Side-chain swaps in a minibinder against an MPN domain-containing protein

The target is an MPN domain-containing protein from Lactobacillales.

Target sequence: MDSVYEILKLKQEIIVREDFAPMNANSIYSVARWLQEEIGHDAQENVVVLCLDTKRNVVCYSTVHRGTVNQSLAHPRDIFQRALLSNTNCFIVAHNHPSNNPRPSETDTEFTGRIKKCGDLLGIKLLDHVIVGKDTYFSYREDGYLV

Starting binder sequence: SNQAHIDRLESLISKTKEVDDLDPLLDAALEAVDHLRRSEREKSTLRSRVNAVRKHAKDVRKLPDSEDARFLREVVKNIGRLVARDVIDLLRNQ

Computed backbone of the complex, before any changes:
């Protein structure tokens, strides 16, 4: 029996964001500031993927999960389907903490490790995992966990 | 004909149980892209997506067996089937 993952319901929709300022991921602070505005005020946790070109310009983003529960609902399959469909070789995963406390949980770190390992196996580099609140952020790359 | 390509792609999708089965499906998808009434820019984009899947399939097939390798093989197989279905949808709409 073929799987009924409902992956097919995730048809690729490309939306031009005229309000999306050009952004380069060489500045994690700039990315974090944008994420704070985009998802940092949400009462629910959101997980987003930012797909990057070879010069680390953000070329698209997508929301892969919204919910009131933590990262355990953001399945790695959904992350990699977005990265593979975008045909990019580098990406950032981000999510918000409604509490405005950006400190990663143990689950956040386990998730990050899994995504990094799988990305390395596929040759699609996880550049960073960024956690934001309203006016706070944490970057795994700045922390030295991702290099 | 469009319907001949559609029928072939649907048959190959149903036969694609593993990442190792992708090559015939991807070959058929590339042939079908040549028959689309789309700009060469759009066709080039579709070919790039098909060729990217082929590259990833080759890479994940080489991985030593592990839970992560099996997971990635399943993901790449599913993406290949989705790309083929995109081509089917385009054929049906022309």
């Amino acid at each position: 029996m073929d799987s009924v993952y409902e992956i097919l319901k995730l048809k690729q929709e490309i939306i031009v964001r005229e309000d999306f300022a050009p952004m380069n991921a060489n500045s994690i602070y700039s990315v974090a500031r944008w994420l704070q505005e985009e998802i940092g005020h949400d009462a629910q946790e959101n997980v987003v993927v930012l797909c990057l070109d070879t010069k680390r310009n953000v070329v698209c983003y997508s929301t892969v999960h919204r919910g009131t529960v933590n990262q355990s609902l953001a399945h790695p399959r959904d992350i990699f389907q977005r990265a593979l469909l975008s045909n990019t070789n580098c990406f950032i995963v981000a999510h918000n903490h409604p509490s405005n406390n950006p400190r990663p949980s143990e689950t956040d770190t386990e998730f990050t490790g899994r995504i990094k390992k799988c990305g390395d196996l596929l040759g699609i580099k996880l550049l960073d995992h960024v956690i934001v609140g309203k006016d706070t952020y944490f970057s795994y790359r700045e922390d030295g966990y991702l290099v | 004909s469009n319907q001949a390509h559609i029928d072939r792609l649907e048959s190959l999708i149903s036969k694609t149980k593993e990442v190792d089965d992708l090559d015939p499906l991807l070959d058929a998808a590339l042939e079908a892209v040549d028959h689309l009434r789309r700009s060469e820019r759009e066709k080039s984009t579709l070919r790039s997506r098909v060729n990217a899947v082929r590259k990833h399939a080759k890479d994940v097939r080489k991985l030593p067996d592990s839970e992560d390798a099996r997971f990635l093989r399943e993901v790449v197989k599913n993406i290949g089937r989705l790309v083929a279905r995109d081509v089917i949808d385009l054929l049906r709409n022309q």

Every structure and effect described here comes from a computer model of the complex, and none has been measured.

The first variant is D59I, and the predicted call is far better binding than the starting design. D59, on the binder's third helix, has no stable contact with the target, whereas isoleucine grazes target L121 and L122. Those contacts are light for so large a gain, so part of the benefit may come from removing a charge beside two leucines, where it would be poorly solvated. This variant becomes the baseline, the design on which further swaps are made and judged.

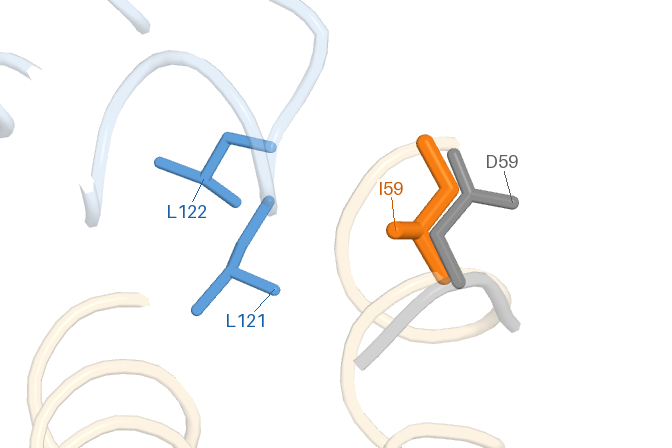
D59I beside target L121 and L122, with the old side chain in gray, the new one in orange and target residues in blue. Only one of the repeated predictions is pictured each time, with dashes for its possible hydrogen bonds; the discussion ignores those that don't recur across predictions.

According to the prediction, K55V makes the binder no better or worse at holding the target. Neither lysine nor valine keeps a contact from this helix 3 position in the current pose, which probably explains the indifference. K55 stays.

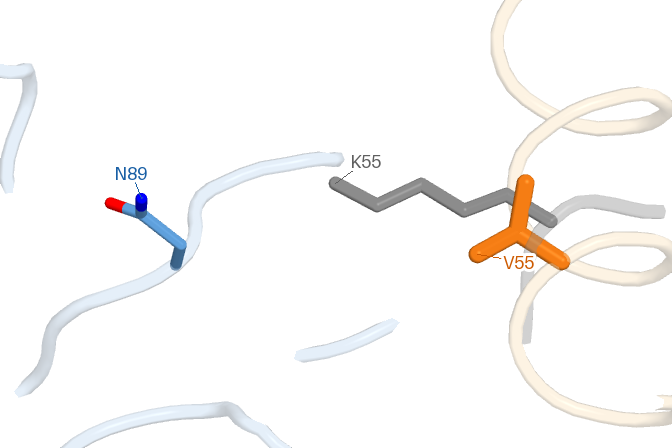
K55V on the binder, with target N89.

Following R49E, the modelled complex shows essentially unchanged binding. Arginine and glutamate both rest against target L85 from helix 3. Since reversing the charge matters so little, the contact likely relies on the hydrocarbon stem they share. The baseline keeps R49.

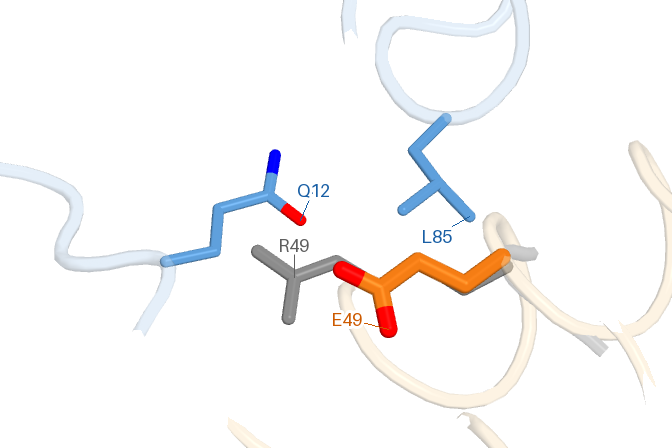
R49E on the binder, with target Q12 and L85.

With A52L/I79S in place, the binder is predicted to bind more tightly. On helix 3, A52 sits against target N87, while the longer leucine brushes target L84, L85, S86 and N87. On helix 4, I79 contacts target Q81, L84 and L85, and serine retains only L85. Elsewhere, binder V75 gains contact with target F80 and binder V83 with target L85, while binder S48 loses its hydrogen bond to target N87. A smaller residue at 79 may let helix 4 settle closer, but the two effects cannot be separated. Both swaps enter the baseline.

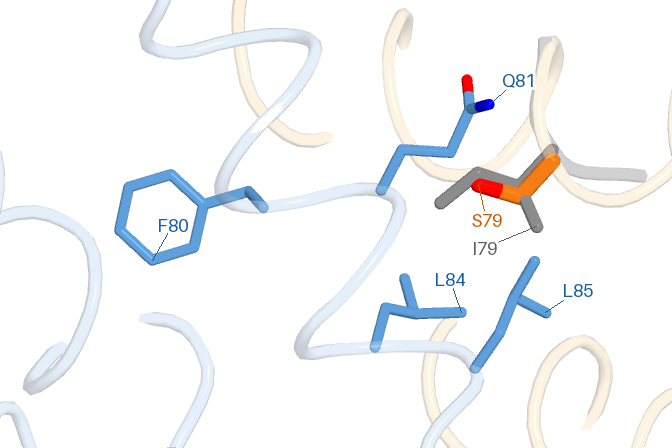
I79S on the binder, with target F80, Q81, L84 and L85.

R41K/V60M on the binder sends predicted binding far below the baseline. Both sites are on helix 3. Position 41 has no lasting contact with either side chain, while methionine presses against target L122, which V60 only skims. Meanwhile binder F71 loses target F80, and binder S79 and V83 lose target L85. The longer methionine may prop the surfaces apart, gaining local contact at the expense of helix 4, though it is not tested alone. Neither swap is kept.

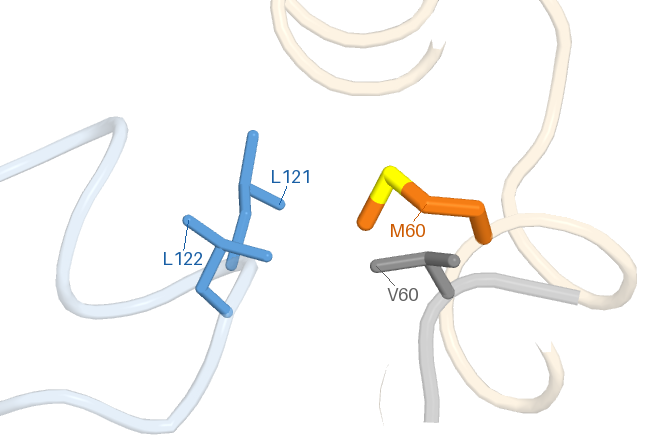
V60M on the binder, with target L121 and L122.

For R41N/S79R, the computed verdict is far worse binding. In the baseline, R41 has no regular partner and S79 lies against target L85. The variant cannot be placed reliably on the target, so there are no new contacts to interpret. One plausible explanation is that a long, charged arginine fits badly against the target's leucines, although R41N could contribute. The baseline stands.

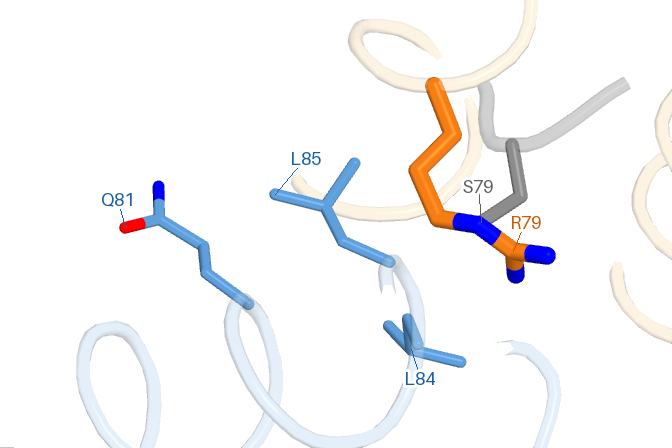
S79R on the binder, with target Q81, L84 and L85.

The model indicates that L82N makes the binder worse at holding the target. L82, on helix 4, leans on target Q81, whereas asparagine makes only glancing contact with target K9 and Q81. The binder shifts: its K55 gains a hydrogen bond to target N87, but its H56 loses target L122, and its S79 and V83 lose target L85. Asparagine holds its polar amide close to the backbone and may offer too little hydrocarbon to support this part of the helix. L82 is retained.

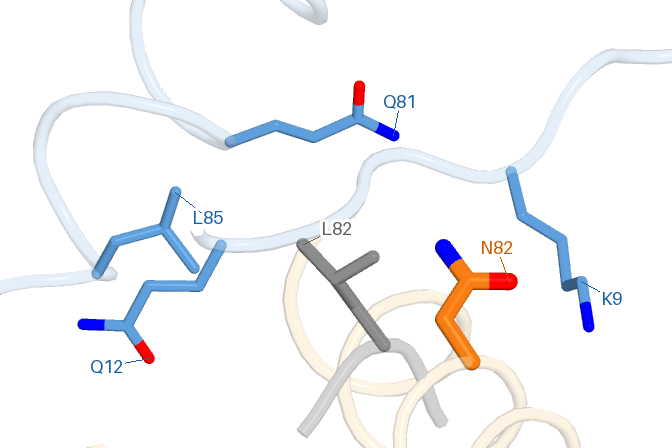
L82N on the binder, with target Q81, L85, K9 and Q12.

After R41E, the complex shows about the same predicted binding. Neither side chain engages the target consistently. Tolerance of a charge reversal here suggests that V60M and S79R, more than their partners at position 41, account for the earlier large losses. The swap is not carried forward.

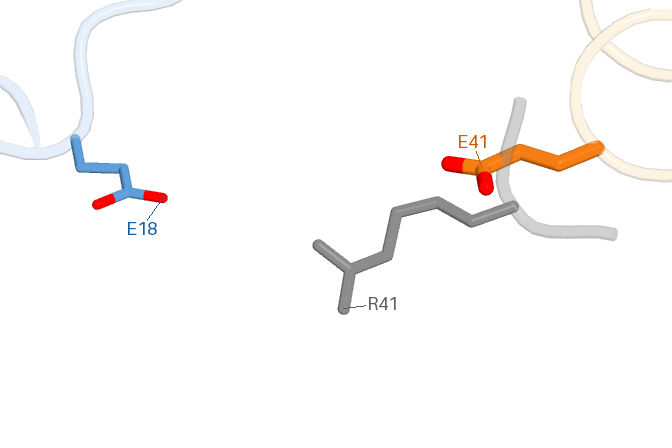
R41E on the binder, with target E18.

Once R49K/L82Q is introduced, the binder is expected to bind much as before. R49 lightly touches target I14 and L85 in this baseline, and lysine keeps only the touch on L85. Glutamine at 82 meets target Q81 more lightly than leucine does. Position 82 thus appears able to accept a polar residue, and glutamine's extra methylene may be why it fares differently from asparagine. Both swaps are set aside.

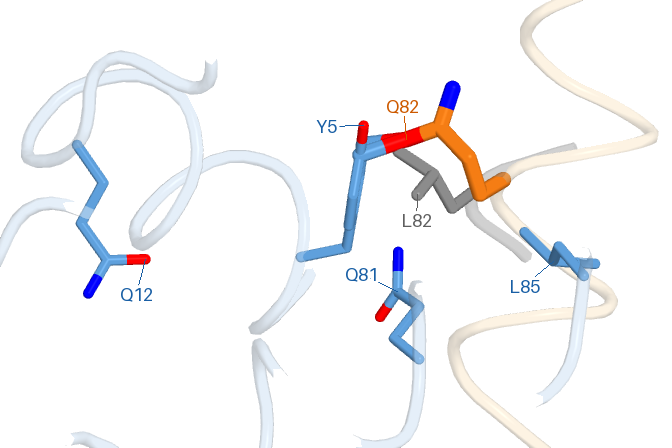
L82Q on the binder, with target Y5, Q12, Q81 and L85.

N2S/D34E on the binder leaves computed binding flat against the baseline. Position 2 is on helix 1 and position 34 on helix 2, and neither holds a target contact before or after. This fits an interface built mainly from helices 3 and 4. The baseline is unchanged.

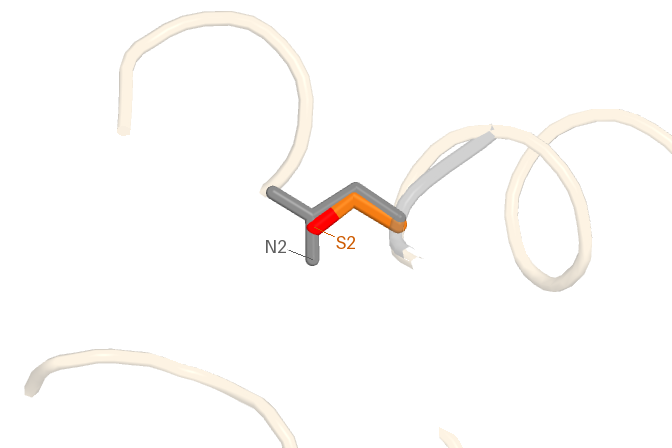
N2S, with the old binder laid onto the new pose and no target residue near enough to draw.

For L52A/H56F, the predicted call is better binding. Returning to alanine trades leucine's scattered light contacts for a firmer seat on target N87. One turn along helix 3, phenylalanine meets the same target residues as histidine: L84, L122 and I124. The binder repositions, and its K55 forms a hydrogen bond to target N87. A nonpolar ring should suit that hydrophobic patch, and less bulk at 52 may allow the movement, but this variant cannot assign the credit. Both swaps join D59I and I79S in the baseline.

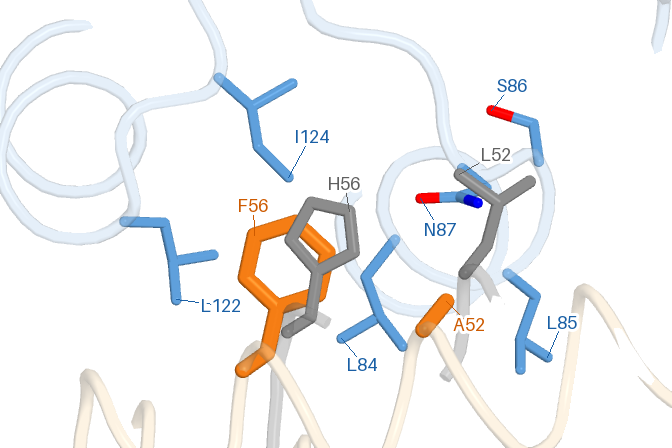
L52A/H56F on the binder, with target L84, L85, S86, N87, L122 and I124.

In the prediction, R49Q/F56H leaves the binder about equally good at holding the target. Glutamine preserves arginine's contact with target L85 and adds a hydrogen bond to target Q12, while histidine covers the same patch as phenylalanine. Binder A52 and V76 gain contact with target L84, and binder K55 loses its bond to target N87. Either the gains and losses cancel, or the choice of ring at 56 matters little. R49 and F56 remain.

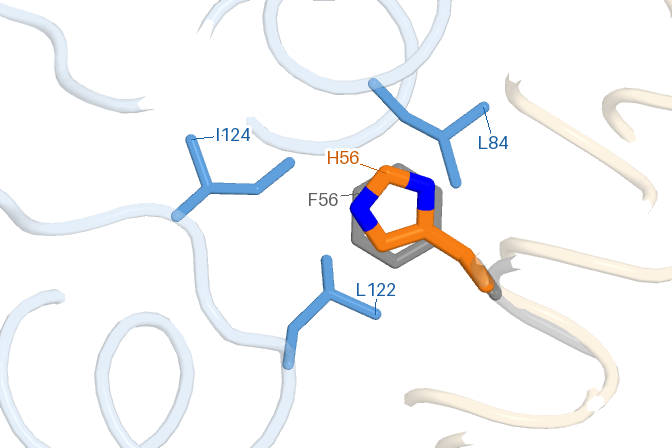
F56H on the binder, with target L84, L122 and I124.

Following D86S, modelled binding is practically unchanged. The aspartate, on helix 4, just reaches target L10, and serine has no persistent contact. Such a marginal meeting between a charged residue and a leucine is probably worth little. The baseline keeps D86.

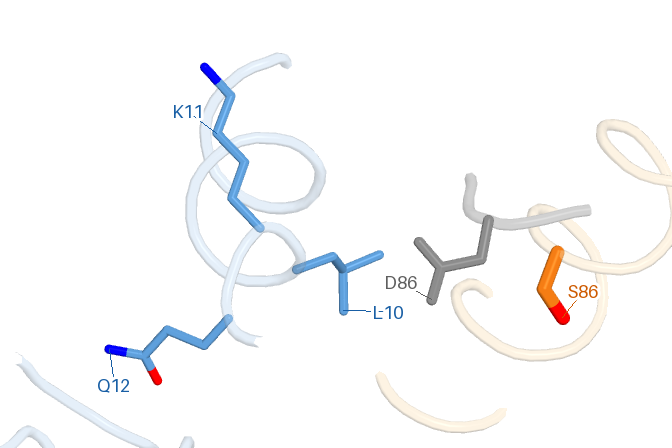
D86S on the binder, with target L10, K11 and Q12.

With F56H/N78D, the binder is predicted to hold the target about as before. Histidine again lies against target L84, L122 and I124. On helix 4, N78 has no stable partner, while aspartate forms a salt bridge with target R77. Binder V76 picks up target L84, and the hydrogen bond from binder K55 to target N87 disappears. A new salt bridge need not bring a net gain, since both charges must give up some water to form it. This second neutral result with H56 also hints that phenylalanine is not essential, although both tests include another swap. Neither change is adopted.

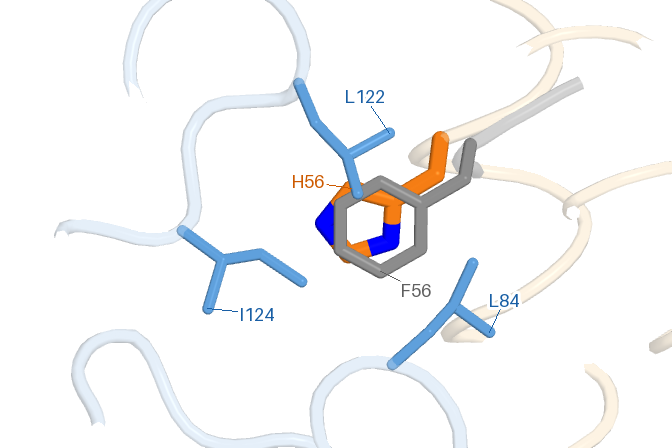
F56H from the F56H/N78D variant, with target L84, L122 and I124.

R41W/A52F on the binder brings predicted binding sharply down from the baseline. Position 41 still makes no lasting contact. Where A52 meets only target N87, phenylalanine spreads across target L84, N87, T88 and N89. Binder D89 gains a salt bridge with target K11, while binder K55 loses its bond to target N87. That bond also vanishes in neutral variants, so its loss is unlikely to be the whole cause. Crowding of the target loop by the large ring seems more likely, though A52F is not isolated. Both swaps are dropped.

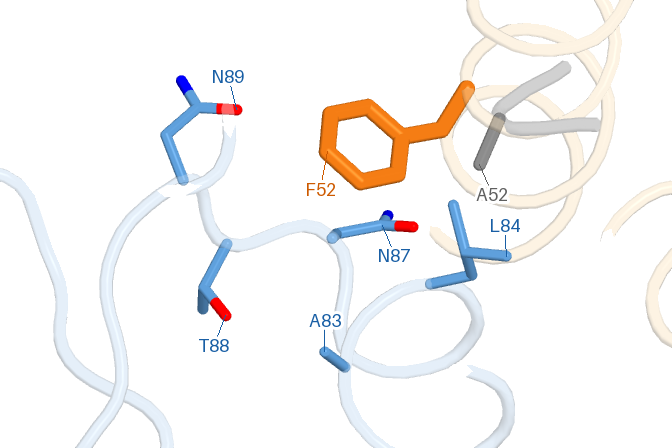
A52F on the binder, with target A83, L84, N87, T88 and N89.

The best design overall is the baseline reached with L52A/H56F. Because position 52 returns to alanine, it differs from the start by H56F/D59I/I79S. It is predicted to bind far better than the start, and its interface is modelled with confidence.

Final binder sequence: SNQAHIDRLESLISKTKEVDDLDPLLDAALEAVDHLRRSEREKSTLRSRVNAVRKFAKIVRKLPDSEDARFLREVVKNSGRLVARDVIDLLRNQ

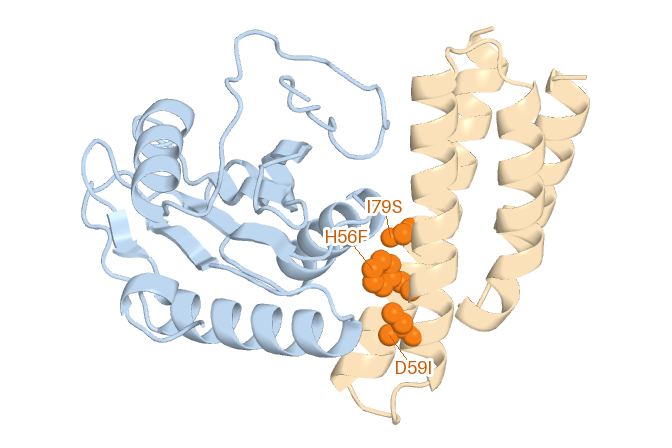
The final complex, with the target in pale blue, the binder in pale orange and side chains that differ from the start as orange spheres.

The predictions favor a binder that covers the target's hydrophobic helical surface with helices 3 and 4. On helix 3, that means a ring at 56, either phenylalanine or histidine, against target L84, L122 and I124. It also means isoleucine in place of aspartate at 59, near target L121 and L122, which is the one gain traced to a single swap. Binder L63 adds contact with target L121 from the adjoining loop.

On helix 4, binder F71 and V75 cover the region around target R77 and F80, and binder L72 meets target C118, L121 and L122. Binder D68 supplies a negative charge for target R114 and K117. These positions, like L63, are never swapped, so the case for them rests on modelled contacts alone.

The predictions also favor small residues where space seems limited: alanine at binder 52 against target N87, and serine at binder 79 against target L85. They argue against asparagine at 82 and, with less certainty because the swaps come in pairs, against phenylalanine at 52, methionine at 60 and arginine at 79. The swaps tried at binder 2, 34, 49, 55, 78 and 86 bring no evident gain. Overall, the modelled target prefers nonpolar side chains sized to fit its leucine-rich surface, and extra bulk or additional contacts do not by themselves improve predicted binding.